Engineer: The target is a bacterial DUF6883 domain-containing protein, possibly just one domain of it, and the binder is a nanobody.

Target sequence: MHVMHVDERKILDYLLNKERSRGKAAFFMAMGFEASQWEVFARALKQQAFSGTLSSTVESPYGTRYTVDGPIETPNKRTQMPNIRTVWIKESAIAEWRLVTAYPLKGDIP

Starting nanobody: EVQLVESGGGLVQPGRSLTLSCAASGFISDDRDMGWYRQAPGKQRELVAAIVADYTFYADSVKGRFTISRDNAKNSIYLQMNSLRPEDTALYYCAAEGEDPTITYWGQGTQVTVSS

Modelled complex:
Amino acid sequence: MHVMHVDERKILDYLLNKERSRGKAAFFMAMGFEASQWEVFARALKQQAFSGTLSSTVESPYGTRYTVDGPIETPNKRTQMPNIRTVWIKESAIAEWRLVTAYPLKGDIP
Amino acid sequence: EVQLVESGGGLVQPGRSLTLSCAASGFISDDRDMGWYRQAPGKQRELVAAIVADYTFYADSVKGRFTISRDNAKNSIYLQMNSLRPEDTALYYCAAEGEDPTITYWGQGTQVTVSS
Repeated sequence: MHVMHVDERKILDYLLNKERSRGKAAFFMAMGFEASQWEVFARALKQQAFSGTLSSTVESPYGTRYTVDGPIETPNKRTQMPNIRTVWIKESAIAEWRLVTAYPLKGDIP
Repeated sequence: EVQLVESGGGLVQPGRSLTLSCAASGFISDDRDMGWYRQAPGKQRELVAAIVADYTFYADSVKGRFTISRDNAKNSIYLQMNSLRPEDTALYYCAAEGEDPTITYWGQGTQVTVSS
């Protein structure tokens, strides 16, 4: 079990900001995530990483990168849960995974 | 560093079509976000269309008239603009997410003018 951290700025200034992440932001907003309730999105991303499939582990200059594939629970639970990829970084001196990015997987766009 | 070059703008009559192209100088993977923005004089820049993986997005004002597409072999995205209206007049910009997601690459823009 590992601690996962999603920075508020990663959500407000990137993943739910169409000026910074265009199609990624448009996708997550279309799934019902809202900037005013960024904690809902943060929890959904962490739950996806907890229950999803670890598909990659790669060493990098910034630490170890982990890639997790799997469905994300959306605020509109009556819709099909889209499959997404989350990317996390763990620096060697820090026990937590920190979110780098997230995006939809091909072929699973609702 | 990736350079983006737009082309295909011009002067057209209302109801006509144009195709904008955006060529990238290097490889951009499907998971990187790309899109088209436009800015009319005196207005804020607005997102017109975007693509990431298989997902596409359109602003309400262009839905049904504009289509974004990607050709990975040419490292390019396109904007097919049909049924053009005077209010579509703007400088159109291509944008792409960098490998570092905090970086956005921008093109210089291509002018679209819709006038009788």

Where do they meet?

Analyst: At a site rich in lysine and arginine, mainly the target's largely helical stretch from Tyr14 to Ala30 and its strand and loop from Val100 to Ile109. Numbering is sequential along each chain, not an antibody scheme. All structures and binding effects here are computed predictions, not measurements.

Engineer: Each mutant carries swaps in the nanobody and is compared with the parent, the best design so far. Any binding benefit from Val52Ile+Tyr55Arg?

Analyst: None, it's a large predicted liability. In the parent's CDR2, Val52 rests against target Gly23, Lys24 and Pro104, while Tyr55 covers target Ala26, Phe27 and Ile109. The mutant has no reliable placement. Arginine may suit that hydrophobic patch poorly, or isoleucine may crowd its neighbors.

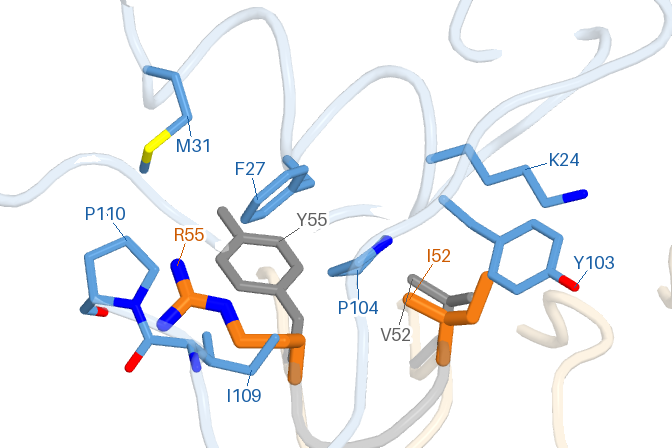
Val52Ile+Tyr55Arg overlaid on the parent's pose near target Phe27, Pro104 and Ile109, with old side chains gray, new ones orange and target residues blue. In every panel, a dashed line is a polar contact in that particular model; the discussion ignores those that don't recur across predictions.

Engineer: Would Asp31Met+Asp33Gln be expected to bind less well than the parent?

Analyst: Yes, much weaker binding is expected. In CDR1, Asp31 touches target Tyr103, while Asp33 forms a salt bridge with target Arg22 and hydrogen bonds to the backbone of target Gly23 and Lys24. With both acids gone, no convincing complex emerges. Asp33 seems to have more to lose, but neither swap is isolated.

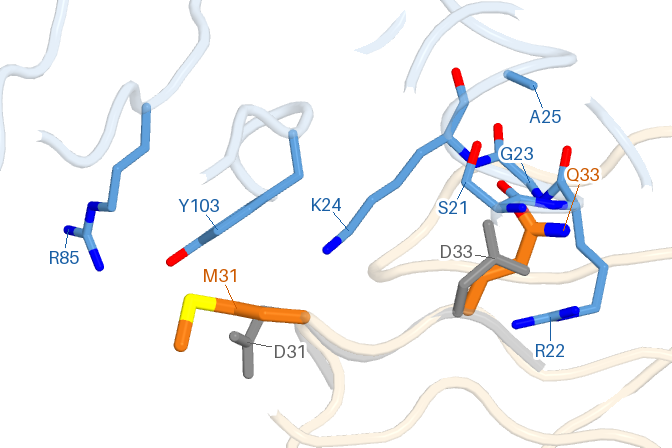
Asp31Met+Asp33Gln overlaid on the parent's pose near target Arg22, Lys24 and Tyr103.

Engineer: Predict the consequence of Met34Trp+Glu97Gln for target engagement.

Analyst: Probably far weaker engagement, with no dependable pose. Glu97 in CDR3 hydrogen bonds to target Tyr14 and pairs with target Lys24, and glutamine cannot keep that salt bridge. Met34 in CDR1 only grazes target Arg22, though tryptophan there could disturb the nanobody's own packing.

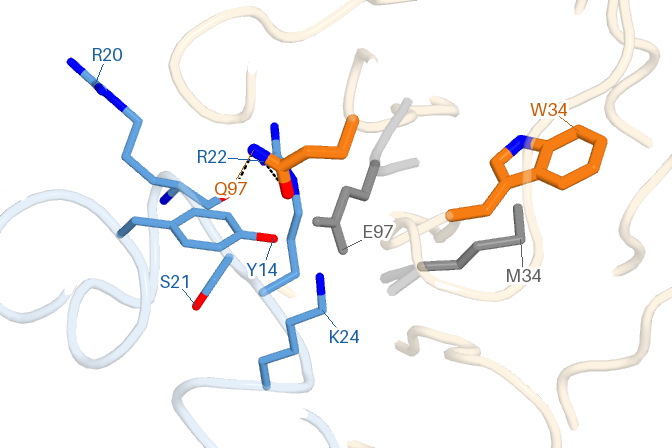
Met34Trp+Glu97Gln near target Tyr14, Arg22 and Lys24.

Engineer: Any benefit from Asp33Val+Tyr55Phe?

Analyst: None, predicted binding falls sharply, and the docking becomes uncertain. Phenylalanine keeps the ring that covers target Phe27, whereas valine can reproduce none of Asp33's polar bonds. That makes valine the likelier culprit.

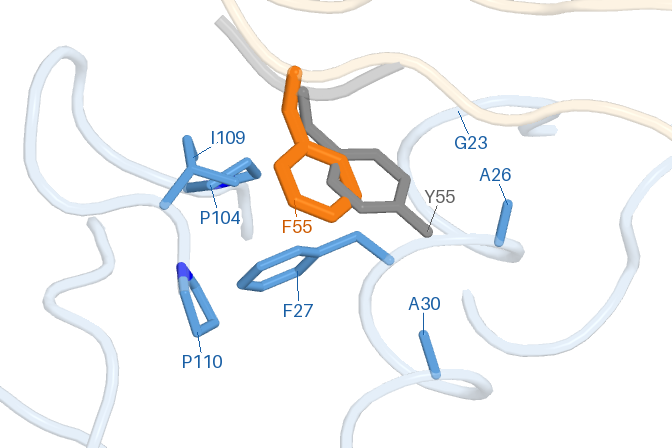
Tyr55Phe overlaid on the parent's pose near target Ala26, Phe27 and Ile109.

Engineer: Is Asp31Leu+Asp54Arg predicted to bind less well?

Analyst: No, better binding is expected, and this becomes the parent. The local contacts don't explain it: Leu31 loses touch with target Tyr103, and Arg54 in CDR2 merely brushes target Gly107, where Asp54 bonds to the backbone and also meets target Lys106. Elsewhere, binder Asp30 loses its salt bridge to that lysine. Possibly in compensation, binder Arg32 reaches target Tyr103, and binder Asp33 and Glu97 gain bridges to target Lys24 and Arg22, respectively.

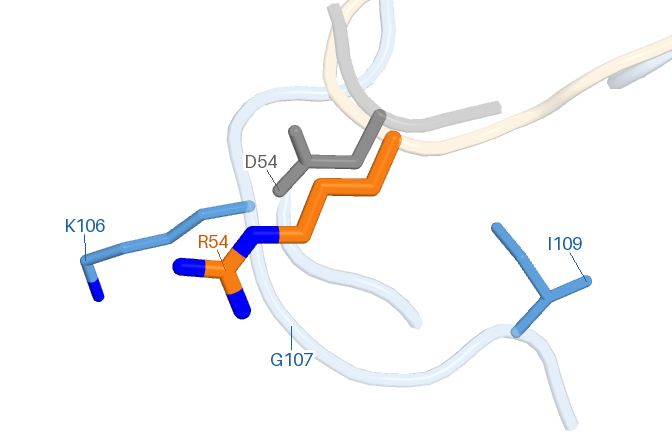
Asp54Arg near target Lys106, Gly107 and Ile109.

Engineer: What does Phe57Met+Glu97Ile do to engagement?

Analyst: It probably weakens it greatly, leaving no trustworthy pose. Methionine replaces a CDR2 ring lying against target Lys18 and Ala26. Isoleucine removes the charge that pairs with target Arg22 and Lys24. Either loss could matter.

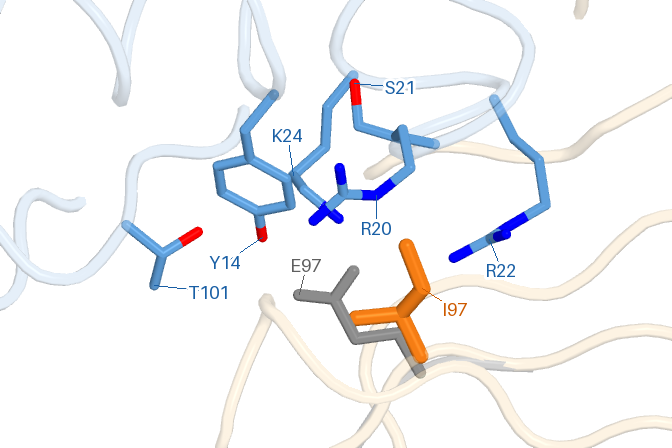
Glu97Ile overlaid on the parent's pose near target Tyr14, Arg22 and Lys24.

Engineer: Any binding benefit from Arg32Ser+Arg54Ser?

Analyst: Yes, a predicted benefit, so both serines carry forward. Ser32 gives up arginine's hydrogen bond and packing with target Tyr103, and Ser54 only skims target Gly107 and Ile109. However, binder Leu31 now settles on target Tyr103, and binder Asp30 regains target Lys106, although binder Asp33 loses its bridge to target Lys24. Shedding positive charge plausibly helps against so basic a site.

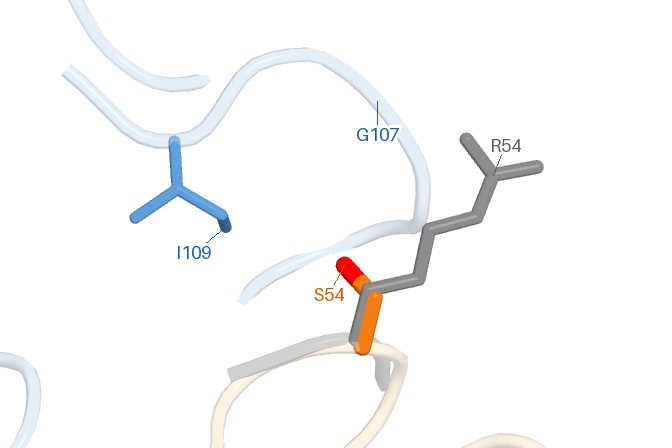
Arg54Ser near target Gly107 and Ile109.

Engineer: Is weaker binding expected from Ser32Arg+Thr102Ser?

Analyst: Yes, weaker binding is predicted. Arg32 bonds to target Tyr103 again but sits near the like charge of target Arg85. Binder Leu31 loses that tyrosine, and binder Asp30 loses target Lys106. Neither residue at CDR3 position 102 makes a lasting contact, so suspicion falls on the arginine.

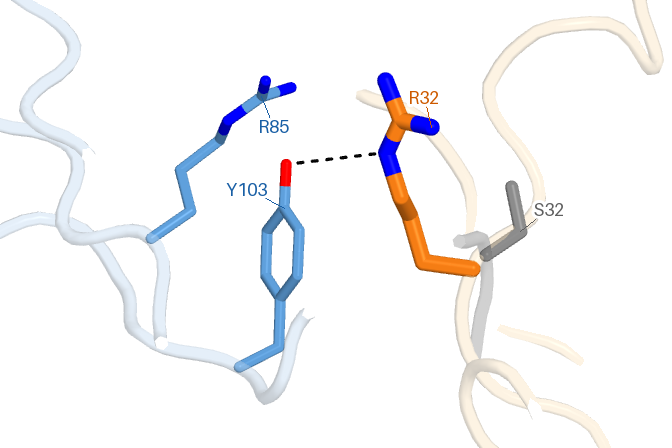
Ser32Arg near target Arg85 and Tyr103.

Engineer: Predict the consequence of Asp33Val+Val52Leu.

Analyst: Probably much weaker engagement, with no settled binding mode. Valine forfeits Asp33's bonds to target Arg22 and Gly23. Leucine may also fit badly where the shorter Val52 nestles against target Gly23, Lys24 and Pro104.

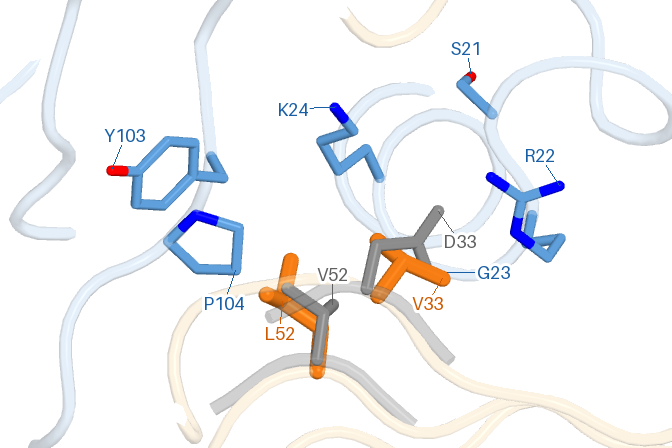
Asp33Val+Val52Leu overlaid on the parent's pose near target Arg22, Gly23 and Pro104.

Engineer: Does binding gain anything from Ala50Gln+Tyr55Val?

Analyst: No, it's a major predicted liability, and the mutant cannot be placed reliably. Ala50 in CDR2 sits against target Arg22, where glutamine may lack room. Valine probably cannot span target Ala26, Phe27 and Ile109 as Tyr55 does.

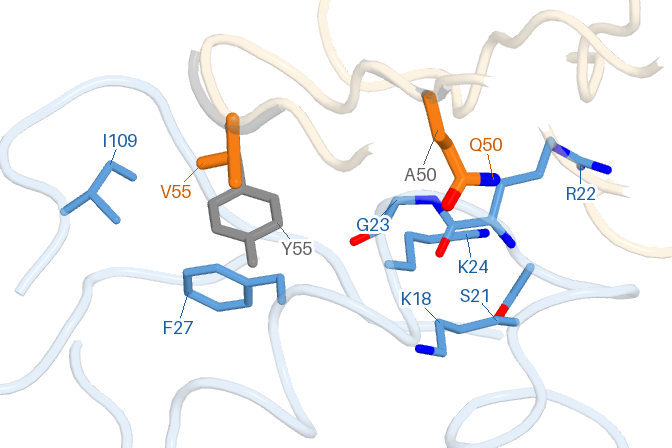
Ala50Gln+Tyr55Val overlaid on the parent's pose near target Arg22, Phe27 and Ile109.

Engineer: Would Leu31Gly+Asp33Glu be expected to bind less well?

Analyst: Yes, weaker binding is expected. Gly31 trades leucine's packing against target Tyr103 and Leu105 for a backbone hydrogen bond to target Lys24. Glu33 bonds to the backbone of target Gly23 and Lys24 but loses the bridge to target Arg22. The pose shifts, and binder Asp30 leaves target Lys106. Length may matter at position 33 as well as charge, though glycine could contribute.

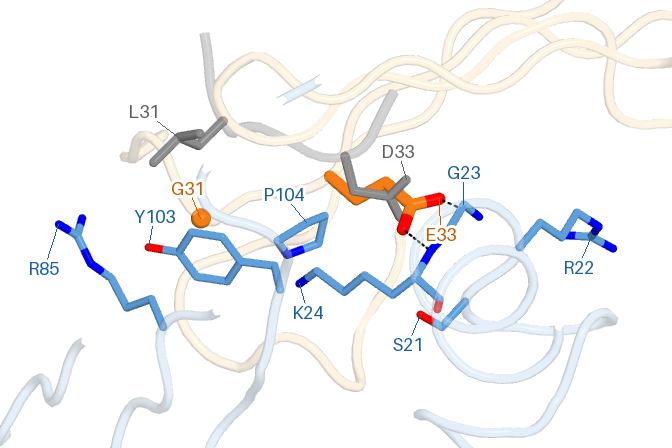
Leu31Gly+Asp33Glu near target Arg22, Gly23, Lys24 and Tyr103.

Engineer: How does engagement respond to Phe57Arg+Glu97Gln?

Analyst: It probably drops steeply, and no credible pose remains. Arginine would put positive charge where Phe57 meets target Lys18, while glutamine neutralizes the partner of target Arg22 and Lys24. Both plausibly worsen the charge match.

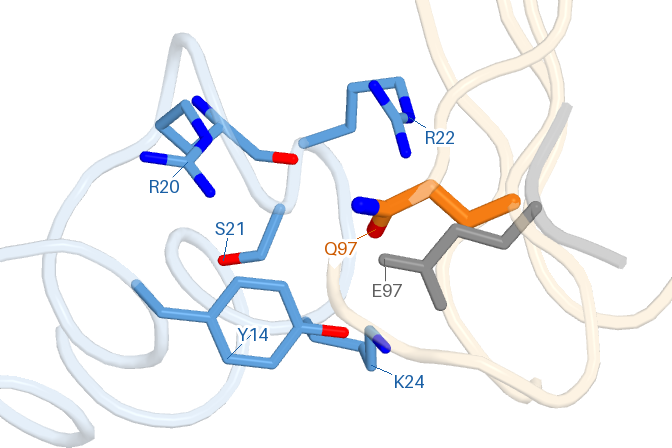
Glu97Gln overlaid on the parent's pose near target Tyr14, Arg22 and Lys24.

Engineer: Any benefit from Asp33Glu+Val52Gln?

Analyst: None, it's a severe predicted liability, with the placement unresolved. Asp33 and Val52 both sit close to target Gly23 and Lys24. Lengthening both may crowd that spot, and glutamine also makes a nonpolar contact polar.

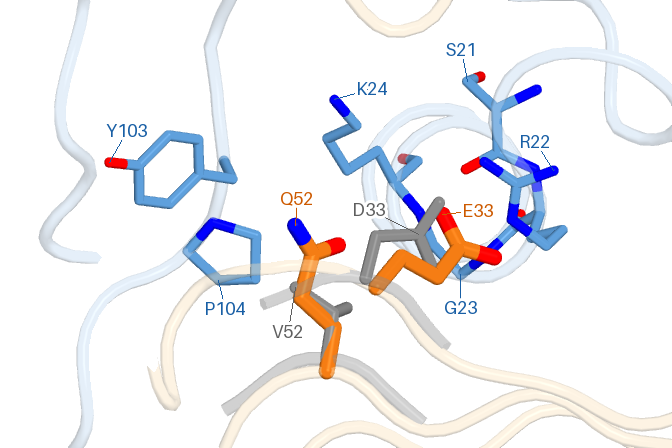
Asp33Glu+Val52Gln overlaid on the parent's pose near target Gly23, Lys24 and Pro104.

Engineer: Is Leu31Asp+Ala53Val expected to bind less well?

Analyst: No, comparable binding is predicted, and the parent stays. Asp31 gives up target Leu105 but hydrogen bonds to target Tyr103 and pairs with target Arg85. In CDR2, Val53 keeps alanine's contact with target Leu105 and exchanges target Lys106 for Tyr103. The bridges from binder Asp30 to target Lys106 and binder Glu97 to target Arg22 disappear, so gains and losses may cancel.

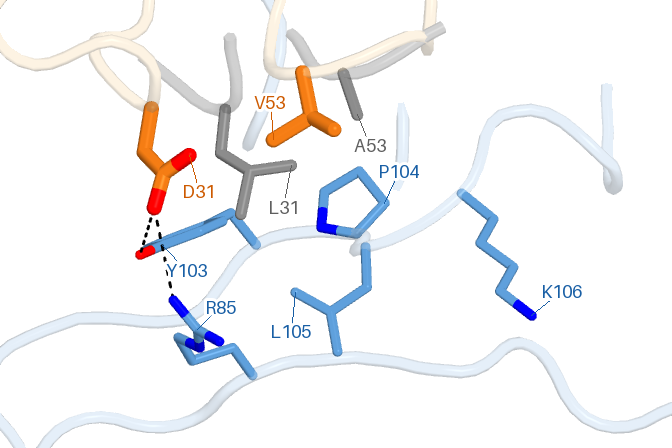
Leu31Asp+Ala53Val near target Arg85, Tyr103 and Leu105.

Engineer: Predict the consequence of Asp30Tyr+Leu31His.

Analyst: Probably weaker engagement. His31 keeps leucine's contacts with target Tyr103 and Leu105, while Tyr30 touches target Lys106 without aspartate's salt bridge. Binder Ala53 also loses that lysine, and binder Glu97 its bridge to target Arg22. Lost charge pairing may contribute, here with no new bridge to offset it.

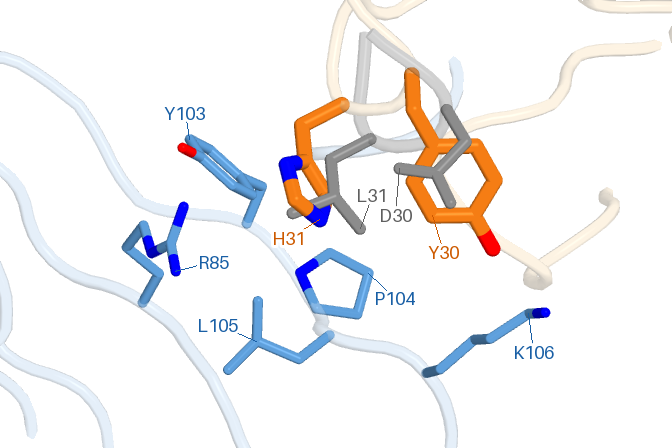
Asp30Tyr+Leu31His near target Tyr103, Leu105 and Lys106.

Engineer: Any binding benefit from Phe57Tyr+Thr102Ser?

Analyst: Yes, a predicted benefit, making this the parent. Tyr57 keeps the ring against target Lys18 and Ala26 and adds a hydrogen bond to that lysine. Ser102 now grazes target Arg20, and binder Pro101 regains contact with target Tyr14. The new hydroxyl is an appealing explanation, but serine may share the credit.

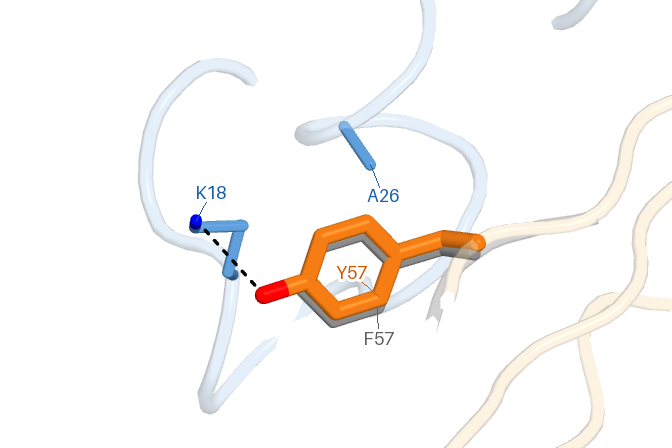
Phe57Tyr near target Lys18 and Ala26.

Engineer: Is weaker binding predicted for Asp30Gln+Glu97Trp?

Analyst: Yes, far weaker binding is expected, with no clear docking. The swaps remove the acids paired with target Lys106 and Lys24, and tryptophan may be too bulky where Glu97 bonds to target Tyr14.

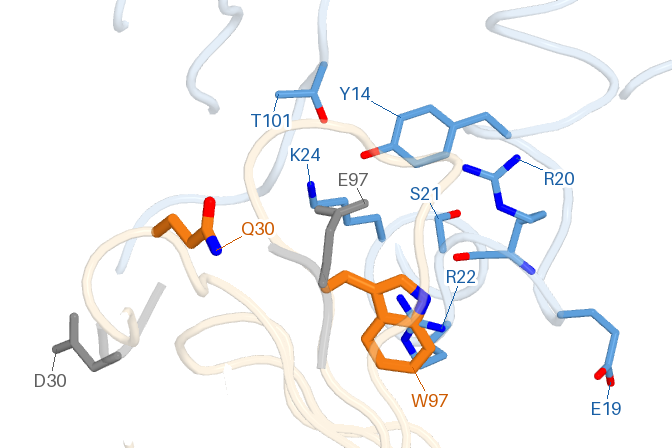
Asp30Gln+Glu97Trp overlaid on the parent's pose near target Tyr14, Arg22 and Lys24.

Engineer: What follows for engagement from Leu31Lys+Glu97Lys?

Analyst: Probably a large loss, without a believable pose. Lys31 puts charge where leucine lies against target Tyr103 and Leu105. Lys97 would likely repel target Lys24, the salt-bridge partner of Glu97.

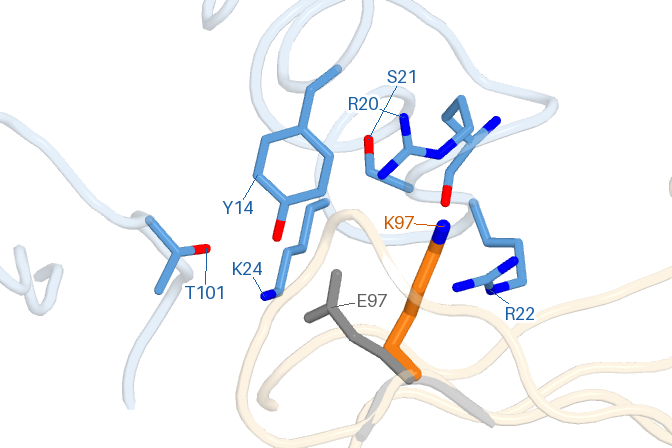
Glu97Lys overlaid on the parent's pose near target Tyr14, Arg22 and Lys24.

Engineer: Which design ranks highest overall?

Analyst: The one carrying Asp31Leu+Arg32Ser+Asp54Ser+Phe57Tyr+Thr102Ser. It is predicted to bind far better than the start, with a confidently modelled interface.

Its sequence: EVQLVESGGGLVQPGRSLTLSCAASGFISDLSDMGWYRQAPGKQRELVAAIVASYTYYADSVKGRFTISRDNAKNSIYLQMNSLRPEDTALYYCAAEGEDPSITYWGQGTQVTVSS

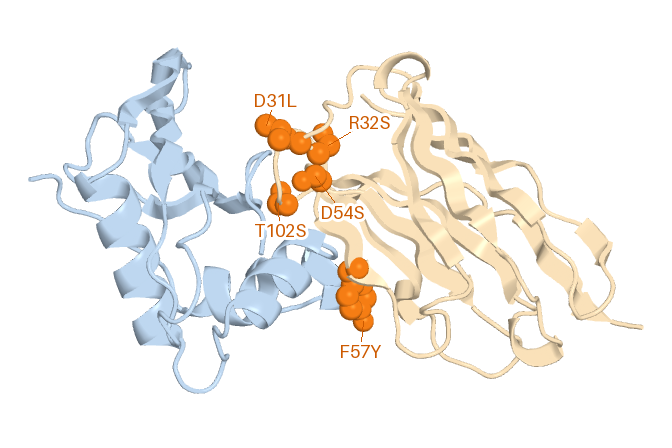
The whole final complex, with the target pale blue, the binder pale orange and side chains that differ from the start as orange spheres.

Engineer: So what does this target want from a binder?

Analyst: The swaps come in pairs, so individual preferences are inferences. The predictions favor an acidic center: binder Asp33 against target Arg22 and the Gly23 backbone, and binder Glu97 against target Tyr14 and Lys24. Every mutant altering either fares worse.

Around that center, they favor compact binder residues at Ala50 and Val52, an aromatic Tyr55 over the target's hydrophobic patch, and Tyr57 bonding to target Lys18. Binder Pro101 and framework Tyr37 and Leu47 add contacts but are never varied.

The edge looks more forgiving. Binder Asp30 pairs with target Lys106, though that bridge can be traded away, and either leucine or aspartate at binder position 31 can serve against target Tyr103. The predictions favor serines over arginines at binder positions 32 and 54, and disfavor neutralizing the central acids or crowding the small side chains beside them.